The binder covers a patch of a DUF3237 domain-containing protein from unclassified Betaproteobacteria, where several strands, a short helix and neighbouring loops present a mix of hydrophobic side chains, polar groups and exposed backbone.

Target sequence: MTIQRGLKSVAVCATILFASLVQSAPTLEAIGTFKMDLQESSAIDNQAISGKFGGGTLTFSNGGGAVIETCVEDGYIKSSGIIDFNLRCFAKLDDGVAMLIRYTGLIKTGEGFWDRFLAGEVTGPGRSMDFWCNEMKMITTSEKYGWVNETMFIGEGANLSVPTADGPGIVHYELYALRH

The binder is a nanobody, which starts as: QVQLVESGGGSVQAGGSLRLSCAASGSVSDIAALGWFRQAPGKEREGVAALHRILDTIYYANSVKGRFTVSLDNAKNTVYLQMNSLKPEDTALYYCAATKRFWLGMVDERDYDYWGQGTQVTVSA

Predicted starting complex, target first:
Amino acid sequence: MTIQRGLKSVAVCATILFASLVQSAPTLEAIGTFKMDLQESSAIDNQAISGKFGGGTLTFSNGGGAVIETCVEDGYIKSSGIIDFNLRCFAKLDDGVAMLIRYTGLIKTGEGFWDRFLAGEVTGPGRSMDFWCNEMKMITTSEKYGWVNETMFIGEGANLSVPTADGPGIVHYELYALRH
Amino acid sequence: QVQLVESGGGSVQAGGSLRLSCAASGSVSDIAALGWFRQAPGKEREGVAALHRILDTIYYANSVKGRFTVSLDNAKNTVYLQMNSLKPEDTALYYCAATKRFWLGMVDERDYDYWGQGTQVTVSA
Repeated sequence: MTIQRGLKSVAVCATILFASLVQSAPTLEAIGTFKMDLQESSAIDNQAISGKFGGGTLTFSNGGGAVIETCVEDGYIKSSGIIDFNLRCFAKLDDGVAMLIRYTGLIKTGEGFWDRFLAGEVTGPGRSMDFWCNEMKMITTSEKYGWVNETMFIGEGANLSVPTADGPGIVHYELYALRH
Repeated sequence: QVQLVESGGGSVQAGGSLRLSCAASGSVSDIAALGWFRQAPGKEREGVAALHRILDTIYYANSVKGRFTVSLDNAKNTVYLQMNSLKPEDTALYYCAATKRFWLGMVDERDYDYWGQGTQVTVSA
């Protein structure tokens, strides 16, 4: 960008406008996957969900990751039918160091989605929902993975399945690092 | 603890109707889903219909769609199965089942923790 010396209000305004137009919004960088197995879920009245998950993995796209040992969920069904959920997970990084993961998110589905999903007509509903995303934060003392402490993650829901005879249900997020 | 008591079974001729009831008692506020299952003599138990109270989702087996209707009376904690246009192949012991699991296979009996004793439905030709 070239700034003209001397003053025309138009040139200064155009330079300021170009700088404002170039100033970017935050971006999302693909960084990995987060998967976990649904172990238990319970309704609490018609308003809340209690869940347990475990046996999952976090995989970073540049290598490395963690085992997700256990997560606990408290979810809330809003009057609009949107599910607002919160999870706290304990994980072990591949260097053996513990990691705490917390995430919160929303699920909003289109009309009739749950009817079709629970009837088995839709599998892997991730991006077929109206909205399913989380915001995720990680805390560790690992030197190798210290960068996670400074990163805000966004999870985009990619797959949800219920438990069957053949195995636990799964929750799968594609993970992105929020950059600005 | 949830207890389920079915009623309304009986004998009817083909083309007839019956209405089954399942009264739930105990810690019922946490029930996420209620289902009807049936077992014909010599057959495996199969799912007939189920209702997810919280997601407002109802499932019907293909063999009963259009003939059977599930409904719930929250004030009485009672789920109903209205069975119309009954056929001899609907003859079975009908069970009510309930679960507190939020994420479940709607007619996967392994996801249902509470079961009634069953009520017999017999449909004669």

Both chains are numbered sequentially, without an antibody numbering scheme. Nothing here is measured in a lab: the structures are computed, and each effect is judged by how a prediction model rates the interface. Every candidate is made from the working design, the best so far.

What does I54N do, given that Ile54 in the binder's CDR2 rests against target Asn46 and Ile77?

Prediction: The candidate scores below the starting design and is dropped. The model cannot place it with confidence, but a polar amide is probably a poor partner for target Ile77.

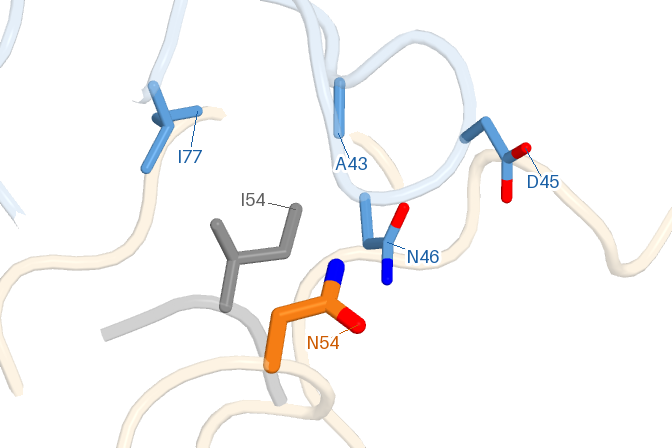
I54N overlaid on the earlier pose, with the old side chain gray, the new one orange, and target Ala43, Asp45, Asn46 and Ile77 blue. The close-ups each come from a single predicted structure, whose polar contacts are dashed; a bond that most other predictions lack is treated as absent in the text.

Binder Ala32 in CDR1 grazes target Ala43, while Phe102 in CDR3 lies against target Ile49, Ile77 and Ile83 and hydrogen-bonds through its backbone to Ser41. How does A32I/F102Y fare?

Prediction: It is a poorer predicted binder, with no reliable pose. Either added bulk or a hydroxyl among isoleucines could be responsible.

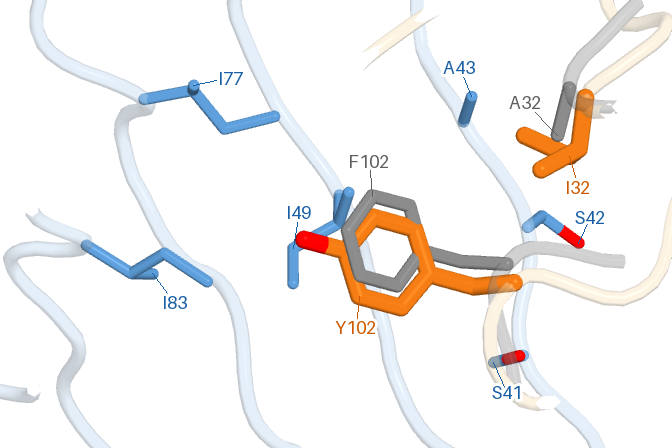
A32I/F102Y with target Ser41, Ala43, Ile49, Ile77 and Ile83.

What follows from F102H/L104S, which replaces the same phenylalanine along with CDR3's Leu104, in marginal contact with target Val162?

Prediction: Predicted affinity is lower, and the placement is uncertain. Both substitutions reduce hydrophobicity, a plausible cost that cannot be assigned to either alone.

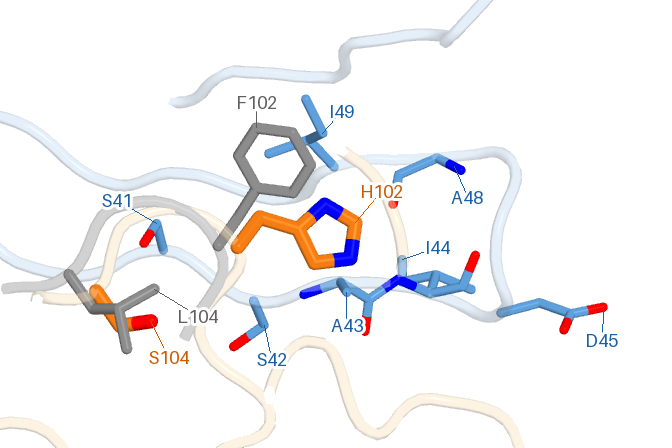
F102H/L104S overlaid on the earlier pose, near target Ser41 through Asp45, Ala48 and Ile49.

Thr57 in CDR2 meets the target helix at Trp114, Asp115 and Leu118. What is the effect of T57A?

Prediction: The substitution is predicted to be helpful and enters the working design. Ala57 still touches Trp114 and Asp115, and binder His52 now reaches Leu118, although binder Trp103 loses target Ile83. A smaller side chain may let CDR2 settle more comfortably against the helix.

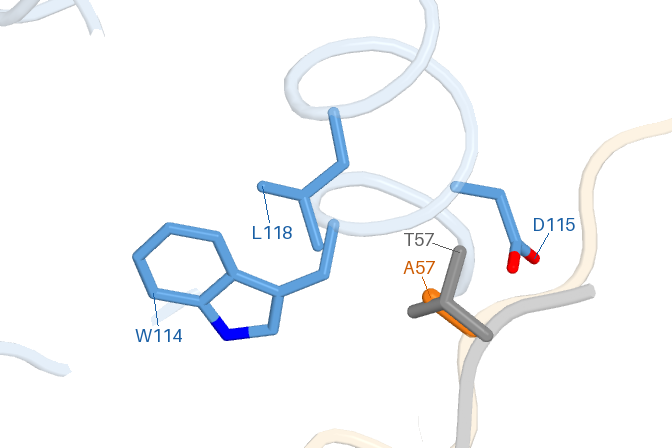
T57A beside target Trp114, Asp115 and Leu118.

Ile31 in CDR1 has no steady partner on the target, and Tyr59 in CDR2 touches target Ala119. How does I31A/Y59F compare?

Prediction: It scores about level with the working design and is not kept. Ala31 also lacks a steady contact, and Phe59 retains Ala119, suggesting that the tyrosine hydroxyl adds little.

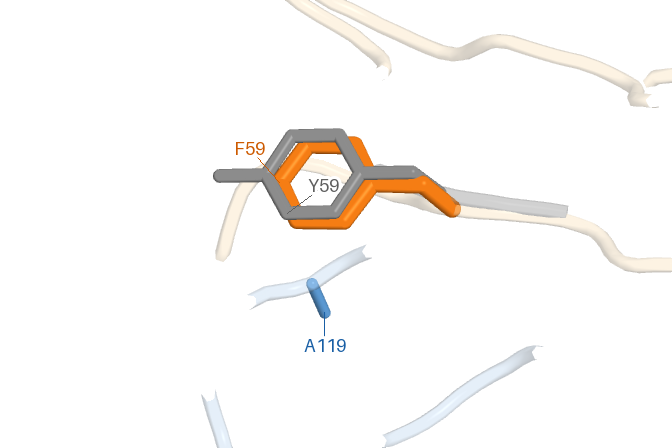
Y59F beside target Ala119.

In CDR1, Ser29 brushes target Asp45 and Asn46, and Asp30 currently leans on target Ile44. What happens with S29F/D30T?

Prediction: Predicted affinity is far lower. No dependable pose shows why, though a large ring may fit badly beside this polar target loop, or the binder may need its aspartate.

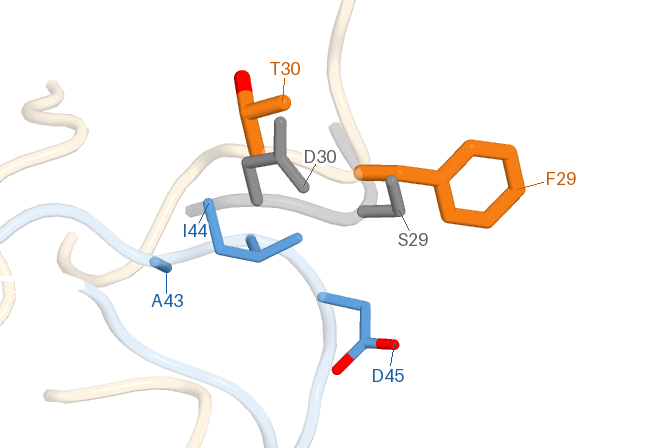
S29F/D30T with target Ala43, Ile44 and Asp45.

In CDR3, Lys100 shares a backbone hydrogen bond with target Ala43, and Gly105 only skims target Val162 and Pro163. What does K100S/G105L do?

Prediction: This candidate scores far above the working design and replaces it. Ser100 keeps the backbone bond, while Leu105 sits against target Val162 and Thr164. Binder Trp103 picks up target Ile83 and Leu118, and binder Met106 forms a backbone hydrogen bond with Leu118. Leucine plausibly fills space that glycine leaves empty, but this pair alone cannot apportion the credit.

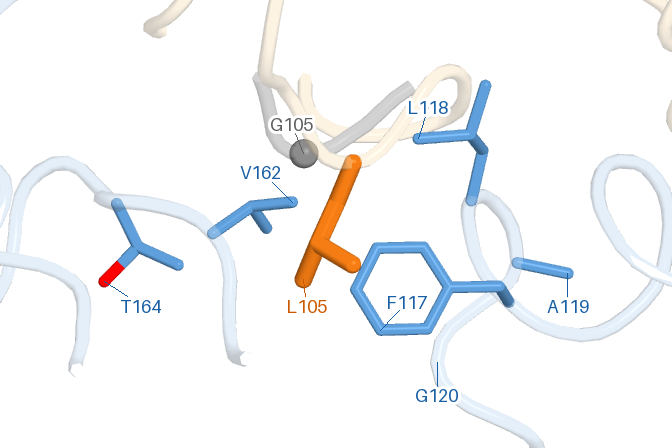
G105L among target Phe117, Leu118, Val162 and Thr164.

CDR3's Trp103 nestles among target Leu38, Ser41, Ile83, Trp114, Phe117, Leu118 and Val162, its backbone bonded to Ser41. Binder Arg110 touches target Ala165 and forms a salt bridge with Asp166. How does W103H/R110W turn out?

Prediction: It is a much poorer predicted binder, which the model cannot confidently position. Histidine probably fails to fill the tryptophan's hydrophobic pocket, although the new bulk at 110 may also count.

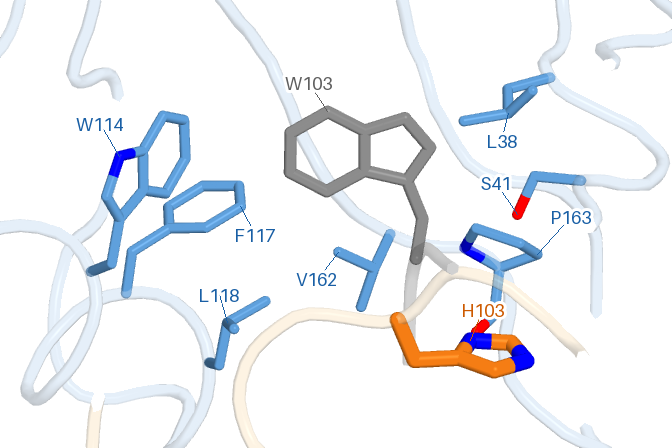
W103H overlaid on the earlier pose, among target Leu38, Ser41, Trp114, Phe117, Leu118 and Val162.

Binder Ser100 holds target Ala43 backbone to backbone. What comes of S100N?

Prediction: It is predicted to be harmless, with no clear gain, so serine stays. The bond to Ala43 persists, though binder Arg53 loses its hydrogen bond to target Asn46. A main-chain contact can presumably accommodate different side chains.

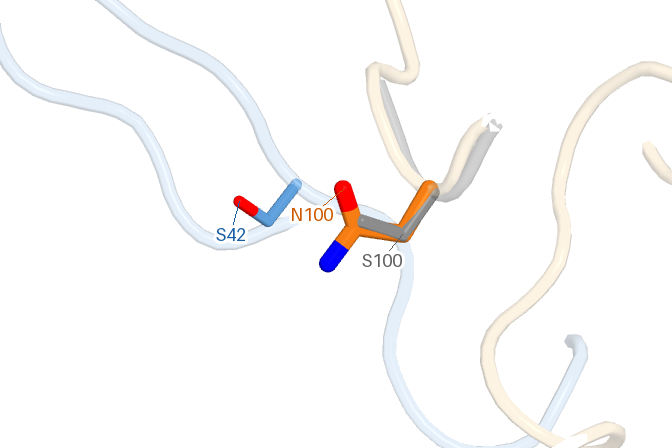
S100N beside target Ser42.

What is the result of L105A, where the binder's leucine lies against target Val162 and Thr164?

Prediction: The candidate scores far below the working design. Ala105 makes only glancing contact with target Leu118, Val162 and Pro163. This single substitution isolates the leucine side chain and supports the inference that its hydrophobic reach drives much of the gain from K100S/G105L.

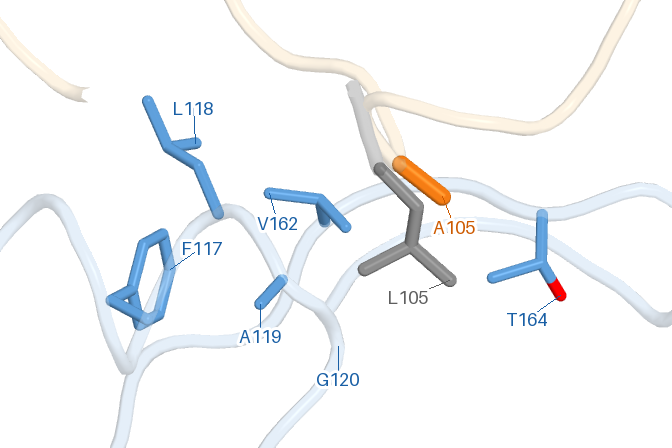
L105A among target Phe117, Leu118, Val162 and Thr164.

Binder Arg110 contacts target Ala165 and pairs with the charge of Asp166. Where does R110N leave the design?

Prediction: Predicted affinity is about the same, and arginine is retained. Asn110 loses the salt bridge and hardly reaches Ala165, so those contacts appear dispensable. That points toward Trp103 in the W103H/R110W result, without ruling out harm from Trp110.

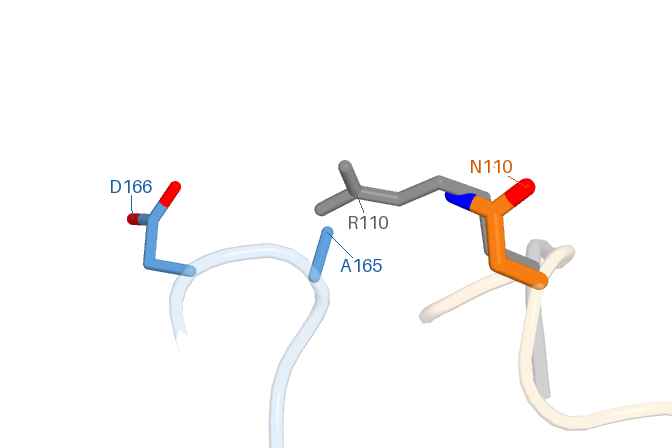
R110N beside target Ala165 and Asp166.

Binder Phe102 now rests on target Ser41, Ser42, Ala43, Ile49 and Ile77. What does F102Y do by itself?

Prediction: It is predicted to be very harmful. Tyr102 keeps Ser41, Ala43 and Ile49 but loses Ser42 and Ile77. Binder Ser29 and Arg53 lose their hydrogen bonds to target Asn46, and binder Trp103 leaves target Ile83. The site seems to have no room or partner for the hydroxyl, and the disturbance spreads to other loops.

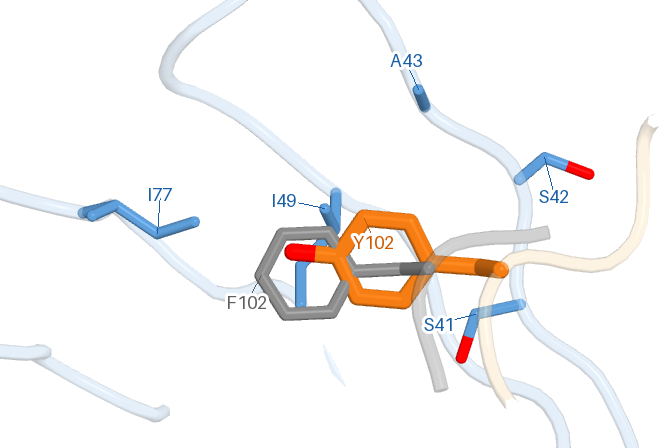
F102Y among target Ser41, Ser42, Ala43, Ile49 and Ile77.

Binder Ala32 lies just within reach of target Ala43. How does A32S compare?

Prediction: It scores much like the working design, which stays. Ser32 has no persistent target contact, and the bond from binder Arg53 to target Asn46 is again lost at no evident cost. Either small residue seems to fit.

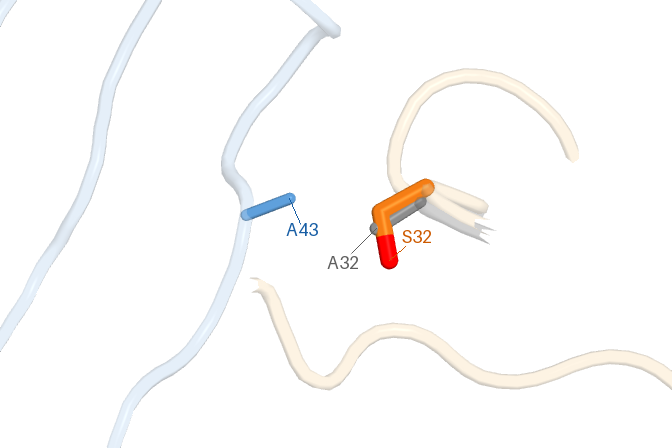
A32S beside target Ala43.

Binder Ile54 still sits against target Asn46 and Ile77. What about I54L?

Prediction: This is a better predicted binder and becomes the working design. Leu54 touches Asn46 but not Ile77, while binder Ser29 gains contact with target Asp45. Together with I54N, this suggests a preference for a suitably shaped hydrophobic side chain, though the contacts do not clearly explain leucine's advantage.

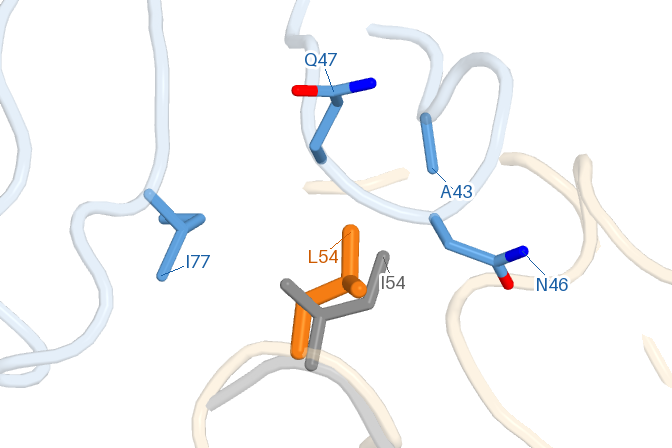
I54L with target Ala43, Asn46, Gln47 and Ile77.

Binder Ser29 touches target Asp45 and makes backbone hydrogen bonds with both Asp45 and Asn46. What is the effect of S29Q?

Prediction: Predicted affinity is essentially unchanged, and the substitution is not adopted. Gln29 preserves all these contacts, probably because they depend mostly on the main chain.

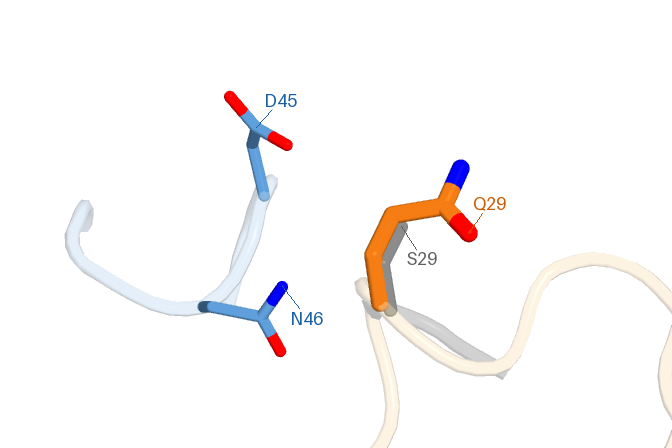
S29Q beside target Asp45 and Asn46.

Binder Tyr59 rests on target Ala119, and Met106 in CDR3 both touches target Leu118 and bonds to its backbone. How does Y59A/M106L fare?

Prediction: It scores above the working design and is carried forward. Both new residues keep those contacts, binder Leu54 reaches target Ile77, and Lys65 in the binder's framework gains a salt bridge with target Glu121. Removing the ring may allow a closer approach, or leucine may fit better than methionine; neither is tested alone.

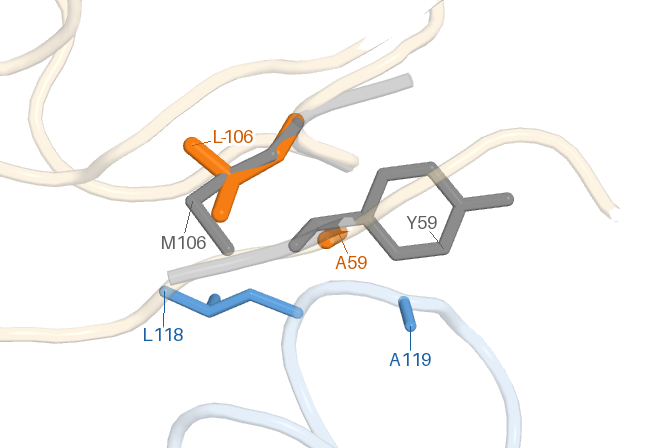
Y59A/M106L beside target Leu118 and Ala119.

The best design overall carries I54L/T57A/Y59A/K100S/G105L/M106L. Its predicted affinity is far higher than the starting design's, and its interface is confidently modelled.

Final sequence: QVQLVESGGGSVQAGGSLRLSCAASGSVSDIAALGWFRQAPGKEREGVAALHRLLDAIAYANSVKGRFTVSLDNAKNTVYLQMNSLKPEDTALYYCAATSRFWLLLVDERDYDYWGQGTQVTVSA

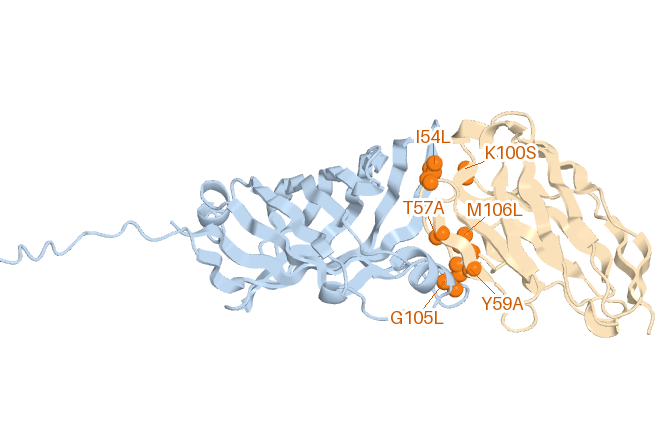
The whole final complex, with the target pale blue, the binder pale orange and side chains that differ from the start as orange spheres.

Against this target, the predictions favor a hydrophobic CDR3: Phe102 against target Ile49 and Ile77, Trp103 in the pocket lined by target Leu38, Ile83, Trp114 and Phe117, and Leu105 on target Val162 and Thr164. In CDR2 they favor leucine at 54 and a small residue at 57, facing the helix. Binder Ala59 and Leu106 are favored as a pair. Binder positions 29 and 100 bond through their backbones and tolerate the polar replacements tried singly, while the salt bridge from 110 appears optional.

The predictions argue against tyrosine at binder position 102, asparagine at 54 and shortening Leu105. They also disfavor F102H/L104S, W103H/R110W and S29F/D30T, although the share of each substitution in those pairs remains unresolved.